Redesigning a minibinder for a Roseburia YopX domain protein

The target is a YopX protein domain-containing protein from unclassified Roseburia.

Target sequence: MKTLGKIAIYQGTEYEFRKKTDGSYALYSDDIKSLEAGFRRISEKEEKFMKIITLDEVEGVFEKETEVIYGGDTFIGSVIQGSKIMLYTRNVPLGQKYNMTMRDKDEFYKYVELKDVDCIVQKWTPCEKIV

Starting minibinder: MMKVILTFYPEQKELYELTIENIKNYAKENGVELKPIESKDPYTPIYLIEVKDNEKAVEIGRGIIAILPKTTMEVREINKQ

Modelled complex:
Amino acid sequence: MKTLGKIAIYQGTEYEFRKKTDGSYALYSDDIKSLEAGFRRISEKEEKFMKIITLDEVEGVFEKETEVIYGGDTFIGSVIQGSKIMLYTRNVPLGQKYNMTMRDKDEFYKYVELKDVDCIVQKWTPCEKIV
Amino acid sequence: MMKVILTFYPEQKELYELTIENIKNYAKENGVELKPIESKDPYTPIYLIEVKDNEKAVEIGRGIIAILPKTTMEVREINKQ
């Protein structure tokens, strides 16, 4: 599970945002078009790109979450894979109610068809402190 | 076309009031009309928009929170009636 982590808006585009262990800040992308914005390739096998930035270069930093309403219940949503989306929860009763696959002792996931979800809610919350 | 609900939670409501015309103009310049929906909290604006897909809805929302600081935004798709 992930709350989808932090993102930053940089030159109008949303990128994954991380504070590196050396204290610098980095944007990450899996889109080759990011090379045009000065990103560098960081993997020979995957389309992974990175750019070191300073905080004054970004328009804002946010926590991003995706929620899916399925069967009237609320789940964390993941990346869409074709016609499907993965539901995620740590709520054991929900995991049992929907016969979800358990990962570890308390993580439940299930891929469902997008057409069968009730609602998708995406939420951007500003980060007050960059940690 | 699909219908999407944009909900904003500005931390500084006075700043939202000062920027509301800029927000409406931004949406209009990008081909989207913000249709207000009655909210229980008058400082939590809710808009209905009609867009071709989720990507466009998110694009509009990102542009708005880039010019409206310290504001949480929710993008809700109405997929079932």

All structures and binding outcomes here are computer predictions, not measurements.

The first step, M73F/K80E, is predicted to be binding-neutral. Like methionine, Phe73 in the binder's third strand pairs its backbone with the target's Trp124 and rests against it. Glu80 gives up lysine's loop contact with target Asp118, and binder Arg62 loses its salt bridge to target Glu14, at no evident net cost. The starting design remains the reference, the best so far.

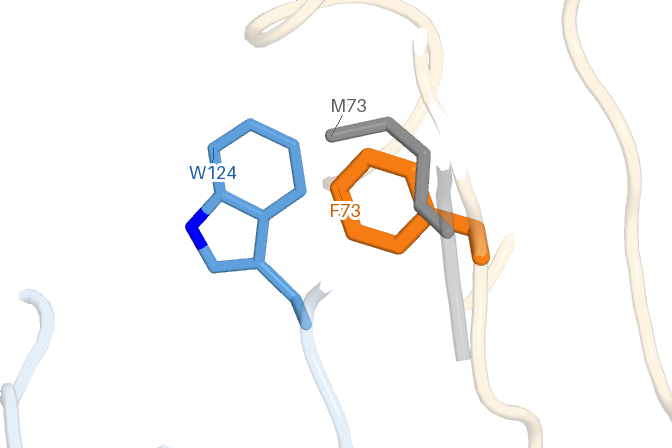
M73F beside target Trp124, with the old side chain gray, the new one orange and target residues blue. Dashes in these pictures mark polar contacts in a single prediction; the discussion ignores those that don't recur across predictions.

E77Q is predicted to enhance affinity greatly. This third-strand position keeps its backbone hydrogen bond to target Ile120 and now also packs against that residue, while binder Asn79 gains a hydrogen bond to the backbone of target Val117. An uncharged amide probably settles beside a hydrophobic side chain more easily than a carboxylate does. This becomes the reference.

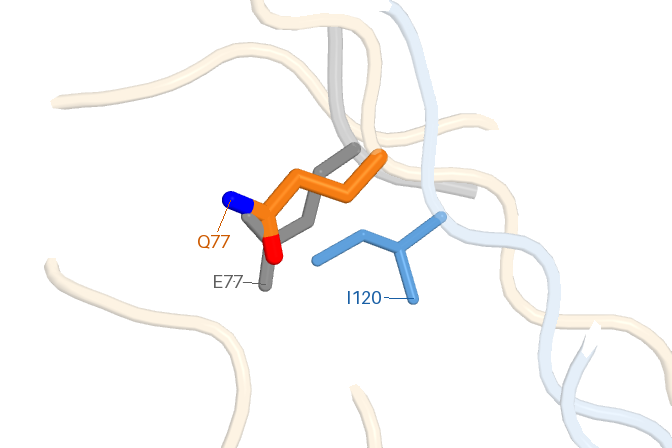
E77Q beside target Ile120.

V58D/M73N likely weakens binding severely. Val58, on the binder's second helix, and Met73 both lean on target Trp124. Asp58 only grazes target Gln122, and Asn73 keeps just the backbone pairing. The binder shifts, and its Asn54 and Arg62 lose contacts. Taking hydrophobic cover off the tryptophan is a plausible cause, though the two swaps cannot be separated. Neither is kept.

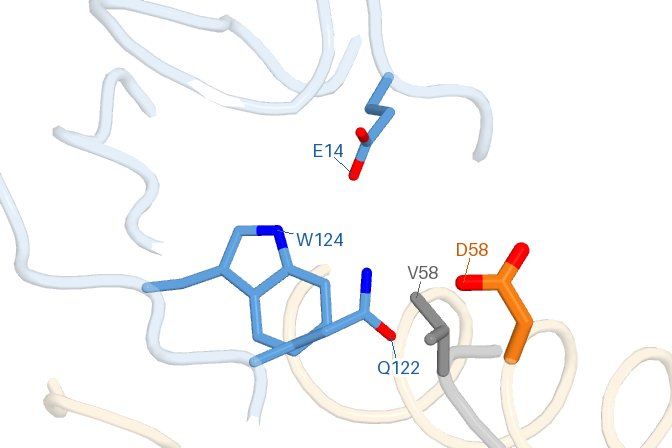
V58D with target Glu14, Gln122 and Trp124.

With E11S/N54L, the reference is expected to remain the better binder. Ser11 removes a loop charge that sat near the target's similarly charged Glu128, which ought to help. But Leu54, on the second helix, cannot make asparagine's hydrogen bond to target Gln122 and merely brushes target Met1. Binder Val75 also slips off target Trp124. These losses may outweigh the relief of repulsion.

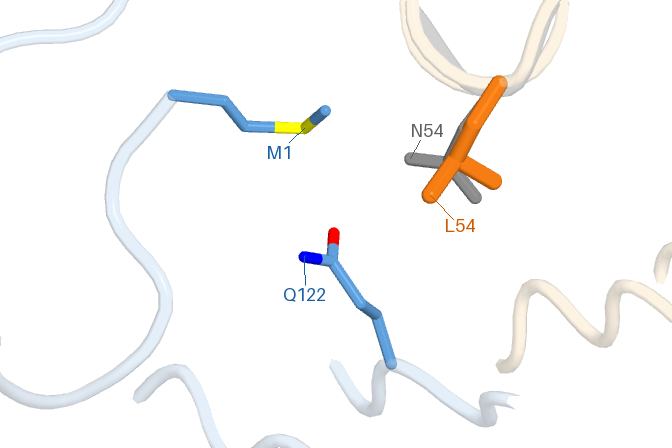
N54L with target Met1 and Gln122.

The L18I/R62N variant is modelled as a stronger binder than the reference. Position 18, on the first helix, has no lasting target contact either way. On the second helix, Asn62 gives up arginine's salt bridge to target Glu14 and hydrogen bond to the Gly12 backbone, and lies against target Ile9 and Glu14. Binder Ile65 gains contact with target Ile9 and Trp124, and binder Ala66 with target Glu59. The shorter side chain may let the helix sit closer, although Ile18 could contribute indirectly. Both swaps carry forward.

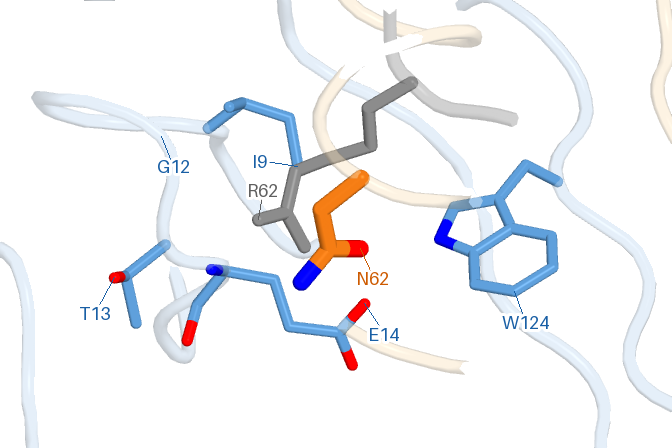
R62N with target Ile9, Gly12, Thr13, Glu14 and Trp124.

A66L is predicted to leave the design just as able to bind. Leucine keeps alanine's contacts with target Ile9 and Glu59 and reaches target Phe62 as well. There seems to be room beside the second helix, but filling it this way earns nothing, so Ala66 stays.

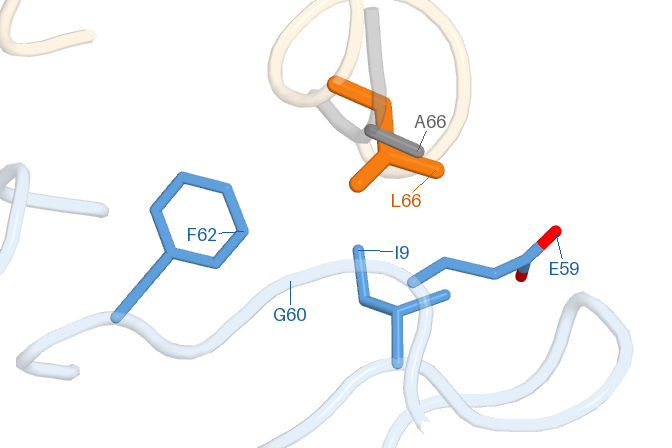
A66L with target Ile9, Glu59, Gly60 and Phe62.

N62D/I65T is a predicted loss for binding. Asp62 adds a hydrogen bond to target Trp124 but puts a negative charge next to target Glu14. Thr65 touches the same target residues as isoleucine, Ile9, Phe62 and Trp124, while bringing a hydroxyl into that hydrophobic patch. Either mismatch could be responsible, and binder Asn79 also loses its bond to target Val117. The reference stands.

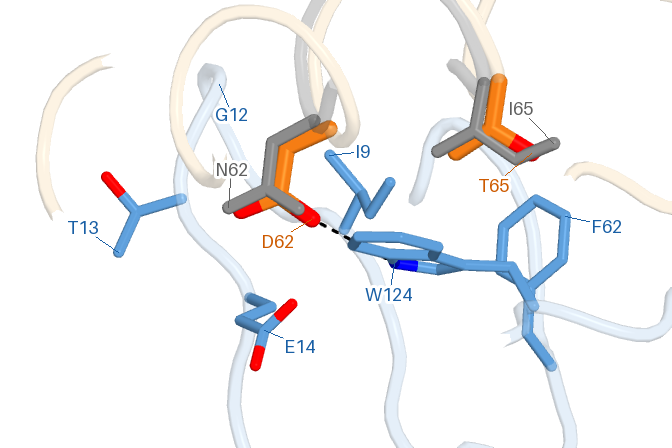
N62D/I65T with target Ile9, Gly12, Thr13, Glu14, Phe62 and Trp124.

T71W is expected to reduce affinity. Despite its size, tryptophan at this third-strand position only skims target Trp124 and Pro126, as threonine does. Binder Lys70 gains contact with Pro126, but binder Asn62 leaves target Ile9 and the Asn79 bond to target Val117 disappears. The bulk may disturb the fit without finding a pocket, and the swap is dropped.

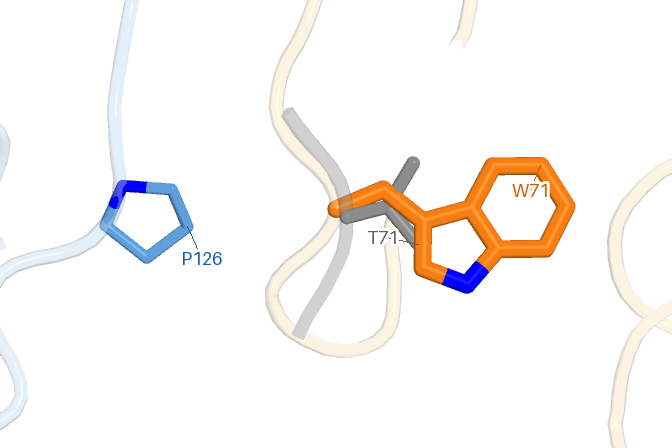
T71W beside target Pro126.

N22K/A66V strengthens binding in the prediction. Position 22, on the first helix, makes no steady target contact before or after, and Val66 meets target Ile9 and Glu59 just as alanine does. Binder Ile65 actually loses contact with target Ile9 and Trp124, and binder Asn79 its bond to target Val117. The contacts do not explain the gain, and neither swap can claim it alone. The pair enters the reference.

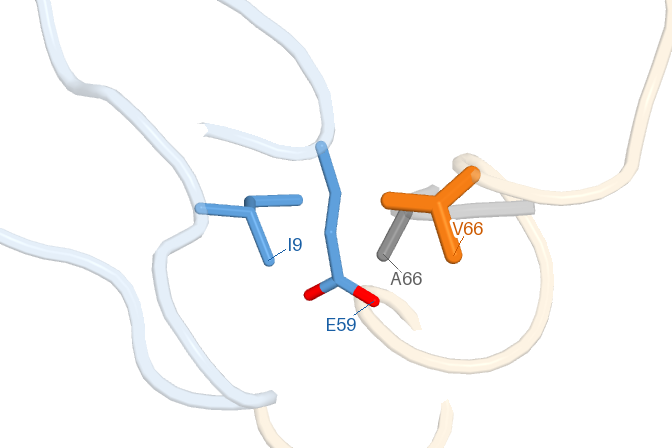
A66V with target Ile9 and Glu59.

If E74I/R76G goes ahead, the reference is predicted to be the far better binder. In the third strand, Glu74 lies across target Val121 and Lys123, and Arg76 across target Cys119 and Val121. Ile74 keeps only Lys123, while Gly76 hardly reaches Ile120 and Val121. Binder Asn62 and Asn79 also lose hydrogen bonds. Uncovering Val121 probably hurts, and glycine's flexibility may loosen the strand. Both swaps are discarded.

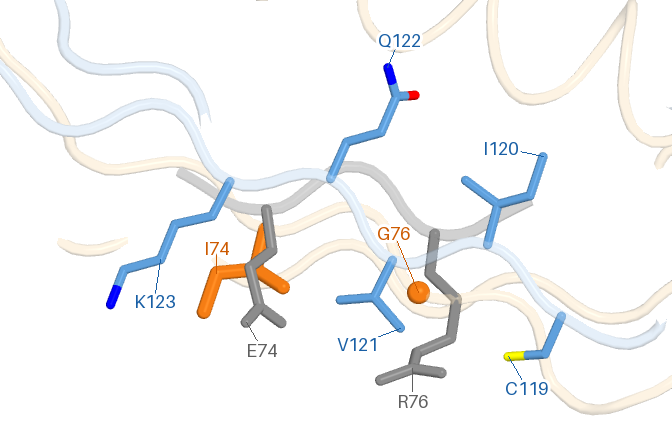
E74I/R76G with target residues Cys119 through Lys123.

The M73I/N79W variant is computed to be an equivalent binder. Ile73 retains the backbone pairing with target Trp124 but no longer packs against it. In the loop after the strand, Trp79 trades asparagine's hydrogen bond to the target's Leu114 backbone for broad contact with Leu114, Val117, Cys119 and Ile120. Gains and losses may cancel, and the reference is unchanged.

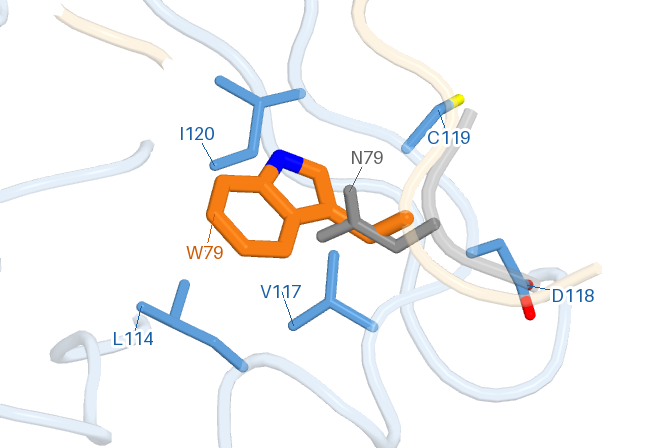
N79W with target Leu114, Val117, Asp118, Cys119 and Ile120.

I65V/M73R is predicted to leave the design much less able to bind. Val65 still touches target Phe62 and adds target Ile9, which binder Val66 lets go. Arg73 keeps methionine's contacts with target Trp124. Such small changes hardly explain the drop, though a charge in this hydrophobic spot could be costly, as could a smaller residue at 65. Neither is retained.

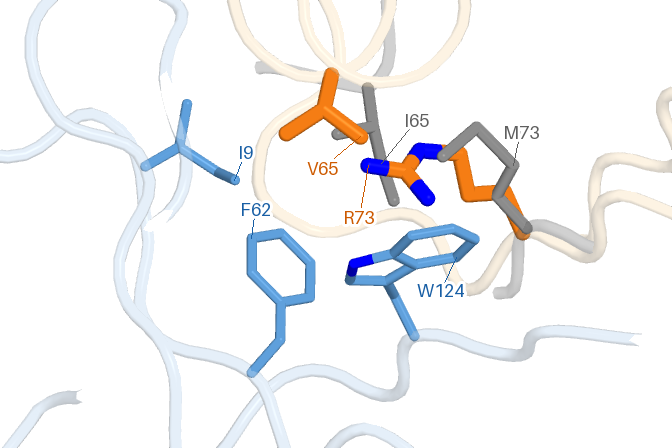
I65V/M73R with target Ile9, Phe62 and Trp124.

T71S/R76Q comes out binding-neutral in the model. Ser71 stays at the fringe, grazing target Phe62, Trp124 and Pro126. Gln76 covers target Cys119 and Val121 as arginine does, suggesting that position 76 needs a side chain more than a positive charge. The reference stays.

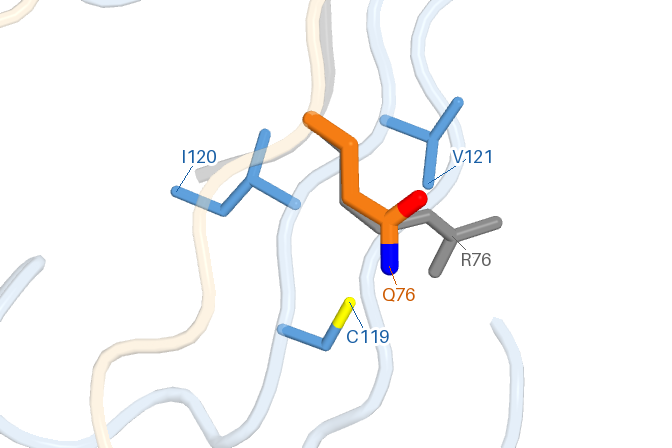
R76Q with target Cys119, Ile120 and Val121.

N62Q/M73Y is expected to reduce affinity sharply. Gln62, one carbon longer than asparagine, still touches target Glu14 but loses the hydrogen bond to it and the contact with target Ile9. Binder Val66 also leaves Ile9, while binder Ile65 gains it and target Trp124. Tyr73 keeps methionine's contacts with Trp124. Phenylalanine was tolerated there earlier, so the added hydroxyl or a poorer fit at 62 may be the problem. The pair is set aside.

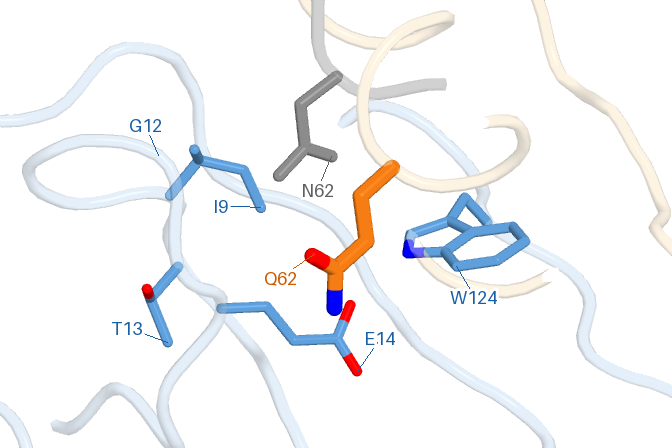
N62Q with target Ile9, Gly12, Thr13, Glu14 and Trp124.

R76H probably leaves binding unchanged. Histidine loses target Cys119 but still covers target Val121, while binder Ile65 regains target Trp124 and binder Asn79 its bond to target Val117. Covering Val121 may be enough at this position. Arg76 remains in the reference.

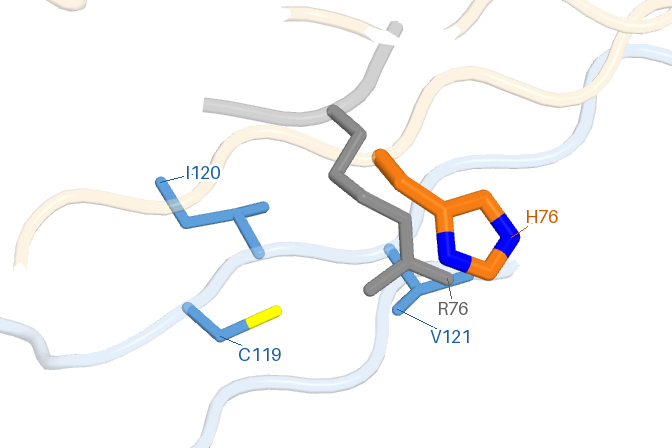
R76H with target Cys119, Ile120 and Val121.

With T72L, the reference is predicted to be matched as a binder. Threonine in the third strand rests on target Lys123, whereas leucine only brushes target Trp124, Thr125 and Pro126. The threonine contact appears dispensable, but leucine offers nothing better and is not adopted.

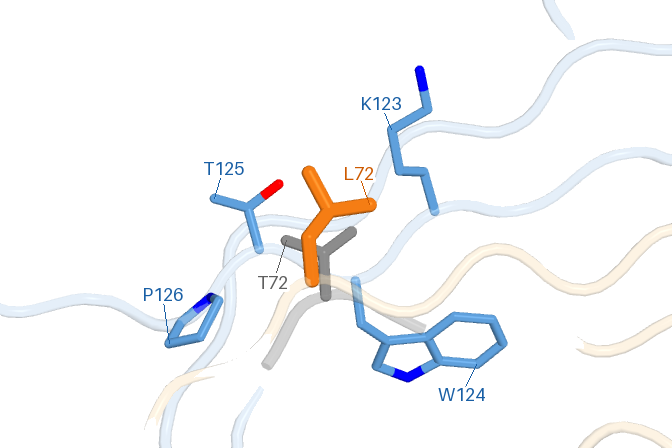
T72L with target Lys123, Trp124, Thr125 and Pro126.

The best design overall is the reference established by N22K/A66V. It carries L18I/N22K/R62N/A66V/E77Q and is predicted to bind far better than the start, with a confidently modelled interface.

Final sequence: MMKVILTFYPEQKELYEITIEKIKNYAKENGVELKPIESKDPYTPIYLIEVKDNEKAVEIGNGIIVILPKTTMEVRQINKQ

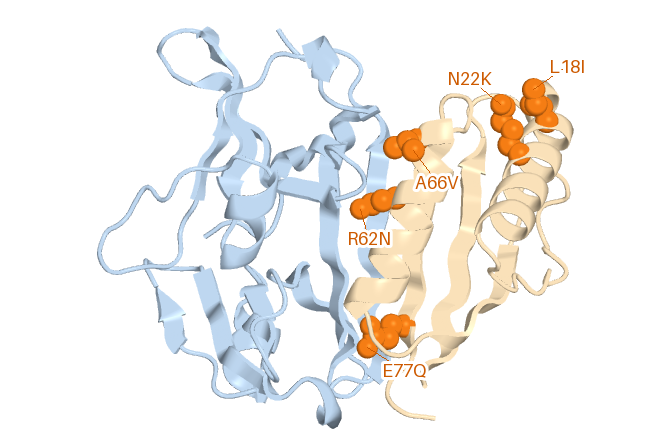
The final complex, with the target pale blue, the binder pale orange and side chains that differ from the start as orange spheres.

For this target, the predictions favor a binder strand that pairs with target Ile120, Gln122 and Trp124 through the backbones of positions 77, 75 and 73, followed by a loop whose Asn79 and Lys80 engage target residues between Leu114 and Asp118. Neutral glutamine in place of glutamate at binder position 77 is the clearest single gain. Position 76 accepts arginine, glutamine or histidine, all of which cover target Val121, as Glu74 also does.

The predictions also favor hydrophobic side chains around target Trp124, Phe62 and Ile9, supplied by binder Val58, Met73, Val75, Ile65 and Val66, and a short, neutral asparagine at binder position 62 beside target Glu14. They argue against bulk at 71. Less certainly, because these swaps came in pairs, they disfavor leucine at 54, polar or charged residues at 58, 65 and 73, aspartate or glutamine at 62, and isoleucine at 74 with glycine at 76.